The target is a bacterial DUF5655 domain-containing protein, or possibly one domain of it. The site is mostly a surface of β-strands rich in aromatic side chains, bordered by loops and helical residues, and the binder is a nanobody.

Target sequence: MPTASNKMIGDFSGKPASAAMYTAIESYVMSLGAVTKHLTAQVSFSVNRKFLWVWAYEKTADGTLFLNVRLDRSMEDPHFHRVDQVSANRWNHHVVVKTMEAAESGWLRDLIRAGHEFAAQ

Starting nanobody: EVQLVESGGGLVQPGGSLRLSCTTSTSLSSIFVVGWYRQAPGKQRELVASILSFGDTHYADSMKGRFTISRDNARNTVFLEMNNLTTEDTAVYYCNAVTITLDLREEEYWGQGTQVTVSS

This is the structural model for those sequences.
Amino acid sequence: MPTASNKMIGDFSGKPASAAMYTAIESYVMSLGAVTKHLTAQVSFSVNRKFLWVWAYEKTADGTLFLNVRLDRSMEDPHFHRVDQVSANRWNHHVVVKTMEAAESGWLRDLIRAGHEFAAQ
Amino acid sequence: EVQLVESGGGLVQPGGSLRLSCTTSTSLSSIFVVGWYRQAPGKQRELVASILSFGDTHYADSMKGRFTISRDNARNTVFLEMNNLTTEDTAVYYCNAVTITLDLREEEYWGQGTQVTVSS
């Protein structure tokens, strides 16, 4: 019977470039400390709460990876594909990553670190 | 809830062209991906092409070079332009939309389909 983890496996199937970018992001996130990884419909990461979601979409070309970083504030940056308010003090910041350079960028790492700080509170 | 209405199907001779339209009840910018699928009699439904909210496209290998997916945000419409059609392209063509909720769940919606028939 398919599960949420089976969907995630299918979404990355045949996408080595997306998987490589994911691995780079995962490596950085796990290095921040106190992080728990969750394998559901997306891969997500938490400290006291979830702050990062990462997924590929099965019907896109290889080399595209989708991220959401949740913060307790909104941020403005041209890198964001979309910023949505979830509740009074929670904001989703969506990023599309298309290169290994972007996946390993200081900008993305700073954003992920901000999410980690939010999640540790 | 997203409603999808397909149009543009019909009868065409081999080598001909058709343009399918899918009009969405919500803004295309709020829809994560819109795709065209097709199902021939006795076959499984298969992806033809998809277009993401930011414009990136994807095509099934067998459709490369003959089909073009595009979008018009002002009209909330996604198009599939099909060229050099053969009898093997005969199928019901379905529009599909996927949205991502604030809780990051995927929600999927289907149109009723439009028939494309390629025959001499």

Residues are numbered sequentially along each chain, not by an antibody scheme. All structures and outcomes here come from prediction rather than experiment. Each mutant changes the binder and is compared with the parent sequence, meaning the best design so far.

## Mutant 1

Problem: What does S50D + L104R, in CDR2 and CDR3, do to the starting nanobody?

Solution: It is predicted to destabilize the complex greatly. In the parent sequence, Ser50 hydrogen-bonds to the backbone of target Lys59, while Leu104 lies against target Trp53 and Asn68. The mutant has no reliable modelled pose. Either new charge could be poorly accommodated.

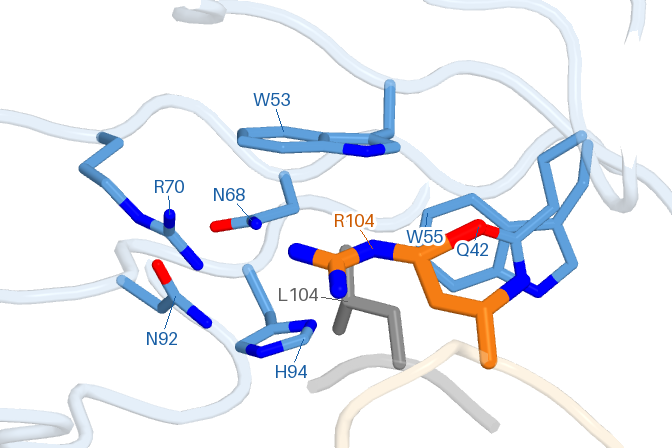
L104R near target Trp53, Trp55 and Asn68, with the old side chain gray, the new one orange and target residues blue. Here and below, any dashes link polar atoms that lie close in one sampled model; the text counts only contacts that most of the models share.

## Mutant 2

Problem: What happens when L52W enlarges a hydrophobic side chain in CDR2?

Solution: The complex is predicted to be strongly destabilized. Leu52 fits against target Thr60 and Phe66, whereas the tryptophan version cannot be placed with confidence. The indole ring is probably too bulky for this space.

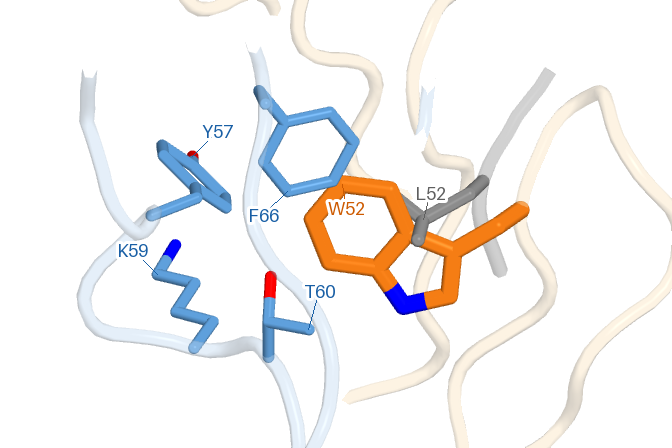
L52W beside target Thr60 and Phe66.

## Mutant 3

Problem: How does E106Q + E108D, both in CDR3, fare?

Solution: The pair is predicted to stabilize the complex, and becomes the parent sequence. Glu106 forms a salt bridge with target Lys7 but also sits near the negative target Asp11. Neutral Gln106 hydrogen-bonds to Lys7, plausibly escaping that repulsion. Position 108 makes no lasting contact either way, though its contribution cannot be separated. The gain comes despite binder Tyr37 losing its hydrogen bond to target Lys59.

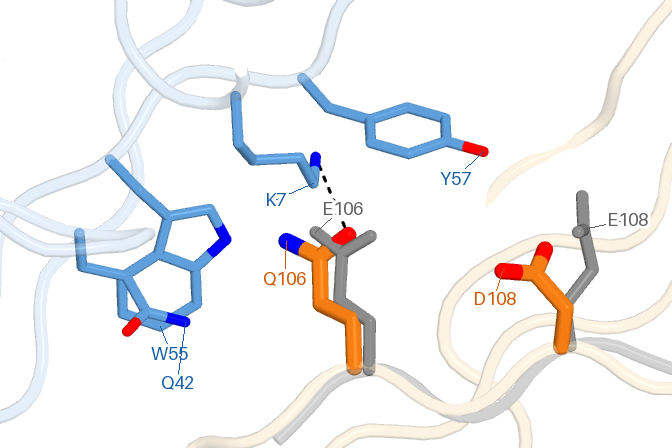
E106Q + E108D, with target Lys7, Gln42 and Tyr57.

## Mutant 4

Problem: F54Y + L102T adds hydroxyl groups to CDR2 and CDR3. What follows?

Solution: This mutant is predicted to destabilize the complex. Tyr54 keeps the phenylalanine's contacts with target Phe66 and Val96 but trades His81 for Lys98. Thr102 retains backbone hydrogen bonds to target Arg70 and Asn92 and still touches Val86, but loses the leucine's contact with Asp84. Binder Ser50 also loses its hydrogen bond. A poorer fit at either changed position could be responsible.

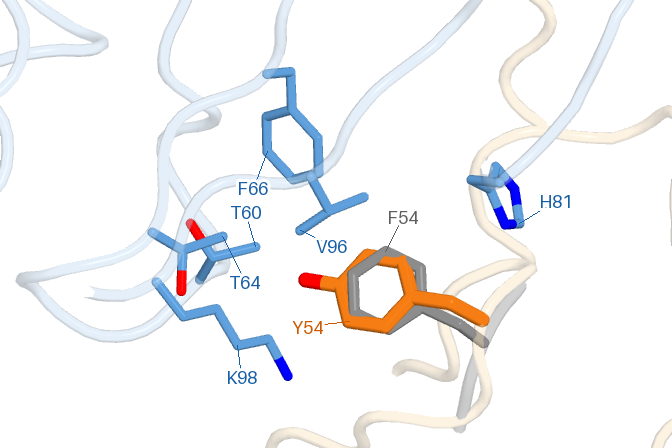
F54Y among target Phe66, His81, Val96 and Lys98.

## Mutant 5

Problem: What is the effect of F54Q + L104E, two polar replacements?

Solution: A large destabilization is predicted. Gln54 loses target Phe66 and only grazes His81, Val96 and Lys98. Glu104 gains hydrogen bonds to target Asn68, Asn92 and His94 but gives up the contact that Leu104 makes with Trp55 in the parent sequence. The new bonds apparently cannot repay the lost hydrophobic packing.

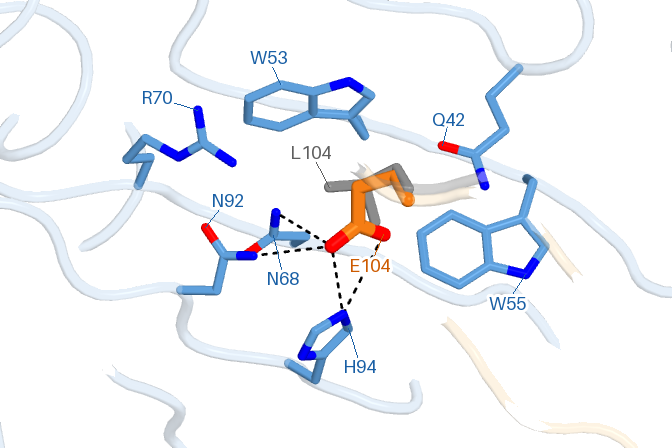
L104E with target Trp55, Asn68, Asn92 and His94.

## Mutant 6

Problem: How does the complex respond to H58A + L102N, in CDR2 and CDR3?

Solution: It is predicted to be much less stable, and no dependable pose emerges. Alanine removes the ring resting on target Lys59 and Thr60, while asparagine puts a polar amide where leucine meets target Asp84 and Val86. Either change could account for the result.

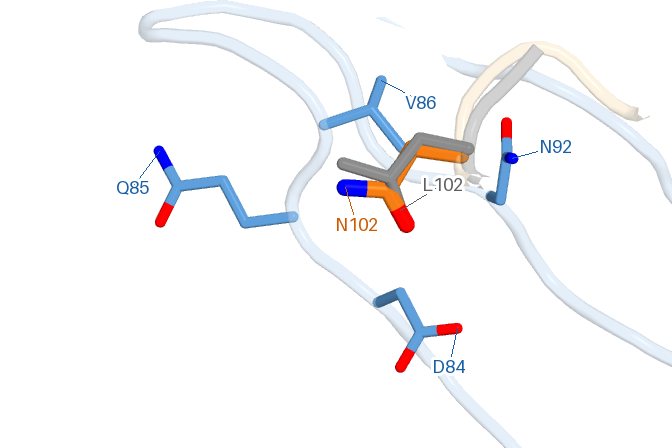
L102N near target Asp84, Val86 and Asn92.

## Mutant 7

Problem: What does L104E do on its own?

Solution: It is predicted to destabilize the complex severely. The leucine's packing against target Trp53, Trp55 and Asn68 gives way to an uncertain pose. Burying a carboxylate beside two tryptophans is probably costly, and this change alone could explain mutant 5.

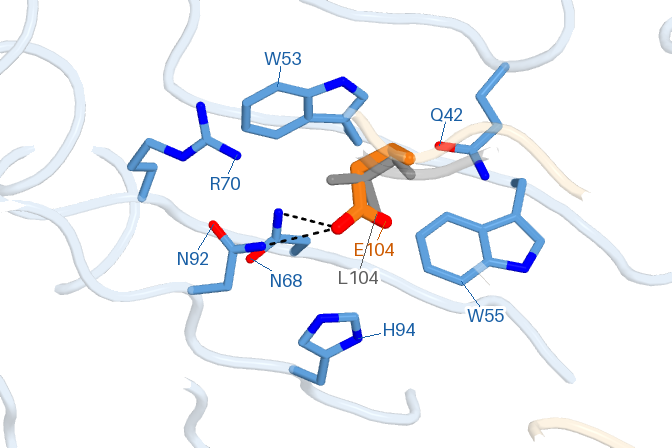
L104E beside target Trp53, Trp55 and Asn68.

## Mutant 8

Problem: L104I moves the branch point of the same side chain. Does it matter?

Solution: Yes, it is predicted to stabilize the complex and is carried forward. Ile104 touches the same target residues, Trp53, Trp55 and Asn68, and lacks the leucine's backbone hydrogen bond to target Gln42. These contacts do not explain the gain, although a β-branched side chain might fit more snugly or steady the loop.

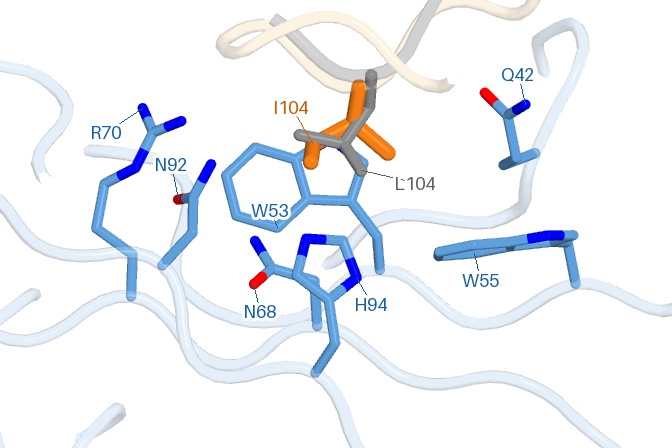
L104I with target Gln42, Trp53, Trp55 and Asn68.

## Mutant 9

Problem: What comes of V33I + H58Y, in CDR1 and CDR2?

Solution: Together they are predicted to stabilize the complex, and both join the parent sequence. Ile33 rests on target Tyr57, as valine does. Tyr58 keeps the histidine's contacts with target Lys59 and Thr60 and also reaches Ala61. Elsewhere, binder Ile104 gains the backbone hydrogen bond to target Gln42, and binder Gln106 meets target Tyr57. Broader packing is a plausible cause, but neither change is tested alone.

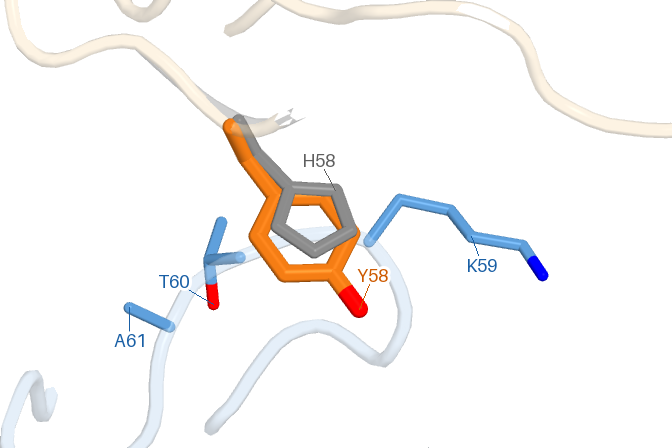
H58Y along target Lys59, Thr60 and Ala61.

## Mutant 10

Problem: How does Y58G + L102N compare with the parent sequence?

Solution: It is predicted to destabilize the complex sharply, leaving no trustworthy pose. Glycine has no side chain to cover target Lys59, Thr60 and Ala61, and asparagine again replaces the leucine against target Val86. As in mutant 6, the two effects cannot be told apart.

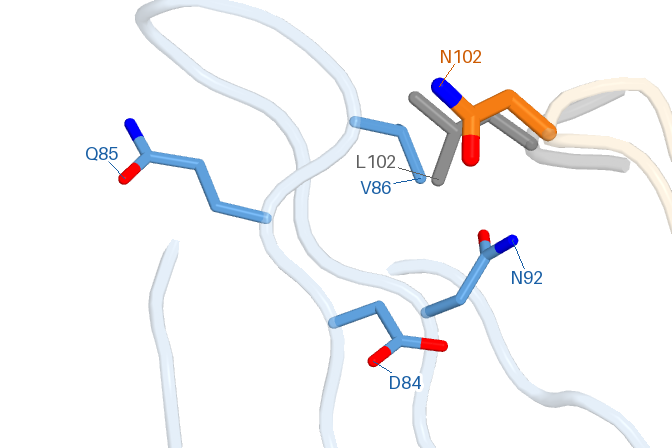
L102N beside target Asp84, Gln85 and Val86.

## Mutant 11

Problem: What does V98F, near the start of CDR3, do?

Solution: Strong destabilization is predicted. Binder Val98 only brushes target Tyr57, and Phe98 packs against it. However, binder Phe32 shifts from Tyr57 to target Trp55, binder Phe54 loses target Lys98, and binder Tyr58 loses target Ala61. The added ring seems to displace its neighbours, so one new contact costs several others.

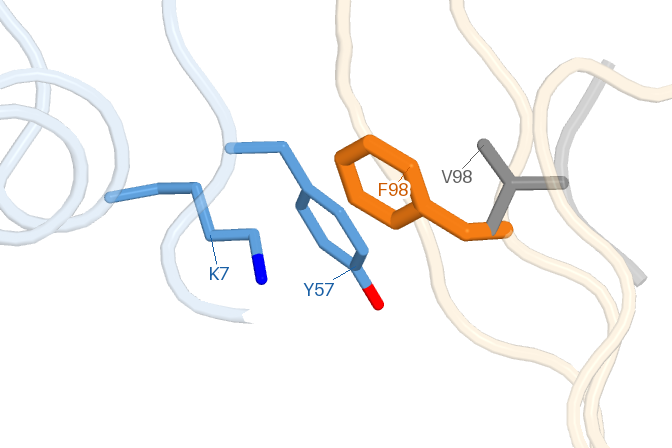
V98F near target Lys7 and Tyr57.

## Mutant 12

Problem: What results from F32Y + I104E, in CDR1 and CDR3?

Solution: The pair is predicted to destabilize the complex substantially. Tyr32 keeps target Tyr57 and Phe66, adds Trp55, His81, Arg82 and His94, and hydrogen-bonds to His94. Glu104 hydrogen-bonds to target Asn68, Asn92 and His94 but loses Trp55 and the backbone bond to Gln42. Binder Phe54 also leaves target Phe66. Mutant 7 makes glutamate the likely cause, so the merit of Tyr32 stays unknown.

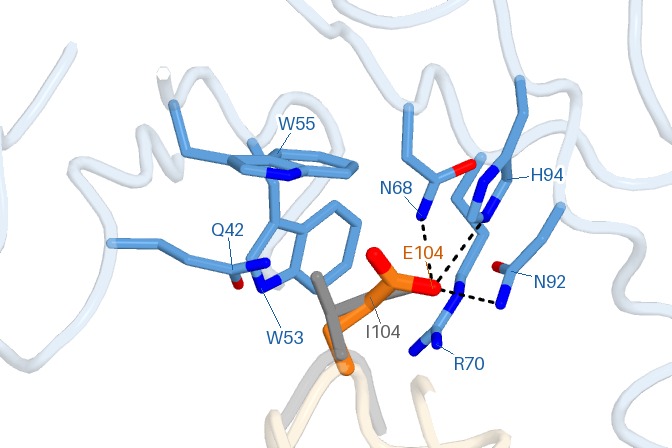
I104E among target Trp53, Trp55, Asn68 and His94.

## Mutant 13

Problem: How does S50L + F54Y, both in CDR2, affect the complex?

Solution: It is predicted to destabilize it. Leu50 packs on target Lys59 but cannot make serine's hydrogen bond to that backbone. Tyr54 touches the same residues as Phe54. Binder Tyr58 loses Lys59, and the CDR3 contacts gained in mutant 9 disappear. Leucine may crowd the target loop, though tyrosine, shared with mutant 4, may also contribute.

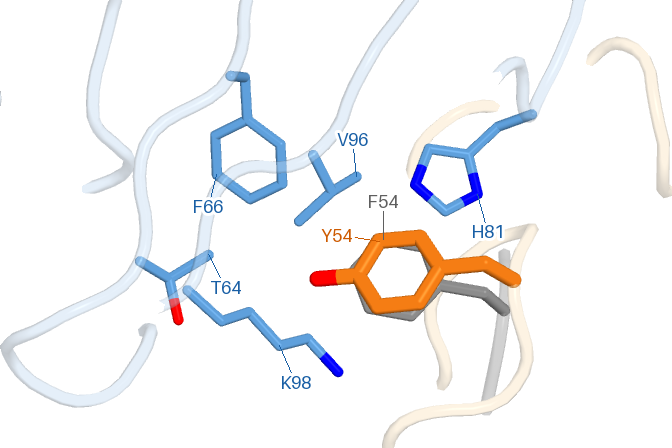
F54Y with target Phe66, His81, Val96 and Lys98.

## Mutant 14

Problem: What happens when I104G removes a CDR3 side chain?

Solution: The complex is predicted to be heavily destabilized, and the binder's placement becomes uncertain. Glycine cannot replace the isoleucine's packing against target Trp53, Trp55 and Asn68, and may loosen the loop. Since it adds no charge, hydrophobic bulk itself appears to matter here.

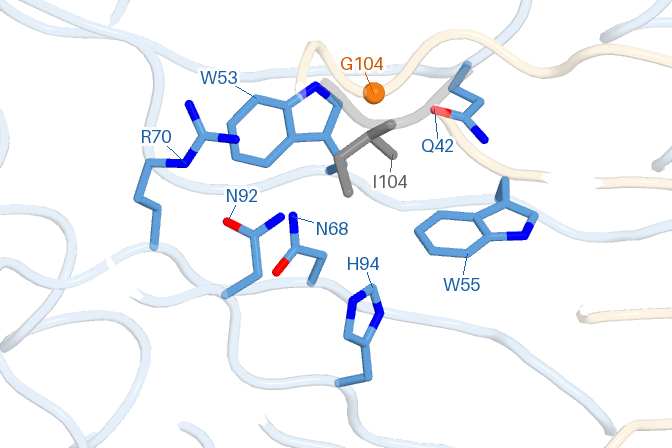
I104G beside target Trp53, Trp55 and Asn68.

## Mutant 15

Problem: What is the outcome of Y58H + Q106L, in CDR2 and CDR3?

Solution: These changes are predicted to destabilize the complex. His58 keeps target Lys59 and Thr60 but no longer reaches Ala61. Leu106 packs on target Gln42 and Tyr57 but cannot hydrogen-bond to Lys7, and binder Ile104 loses its backbone bond to Gln42. Any of these losses may contribute.

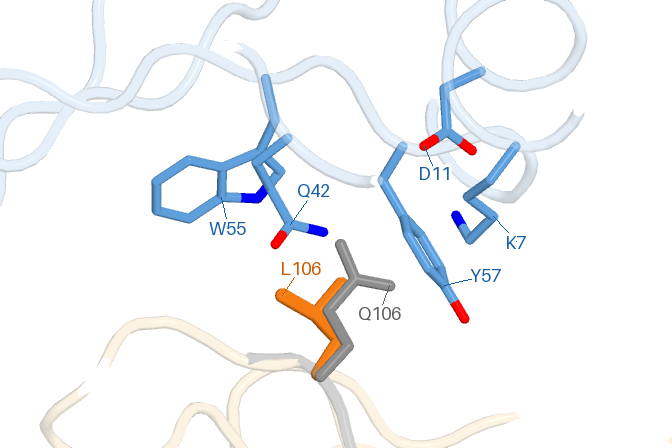
Q106L near target Lys7, Gln42 and Tyr57.

## What the target wants

The best design is mutant 9, which carries V33I + H58Y + L104I + E106Q + E108D. It is predicted to form a much more stable complex than the starting nanobody, with a confidently modelled interface.

Final sequence: EVQLVESGGGLVQPGGSLRLSCTTSTSLSSIFIVGWYRQAPGKQRELVASILSFGDTYYADSMKGRFTISRDNARNTVFLEMNNLTTEDTAVYYCNAVTITLDIRQEDYWGQGTQVTVSS

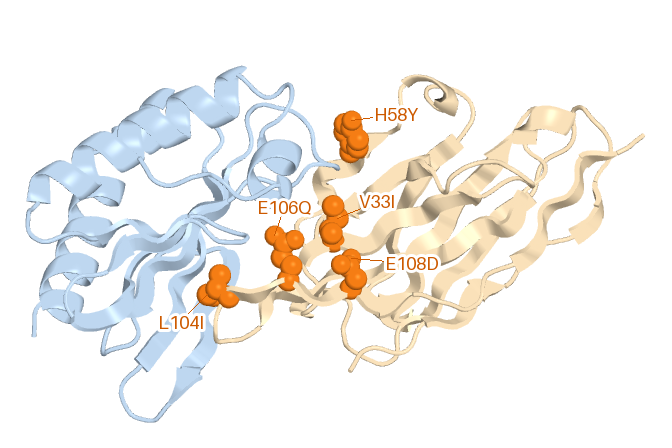
The final complex, with the target pale blue, the binder pale orange and side chains that differ from the start as orange spheres.

The predictions most clearly favor a branched hydrophobic side chain at binder position 104, with isoleucine ahead of leucine, against target Trp53 and Trp55. They also favor leucine at 52, beside target Thr60 and Phe66, and a compact residue at 98. Binder Phe32 and Ile33 cover target Tyr57, and binder Asp56 pairs with target Lys98, though their individual worth is untested.

Paired changes give weaker support for serine at 50 to bond with the target backbone, phenylalanine at 54 against target Phe66 and Val96, and tyrosine at 58 along the target's Lys59 loop. The same goes for leucine at 102 against target Val86, and for neutral, polar glutamine at 106 beside target Lys7 and Asp11.

The predictions argue against charge or glycine at 104, large rings at 52 and 98, and trading hydrophobic packing for extra hydrogen bonds.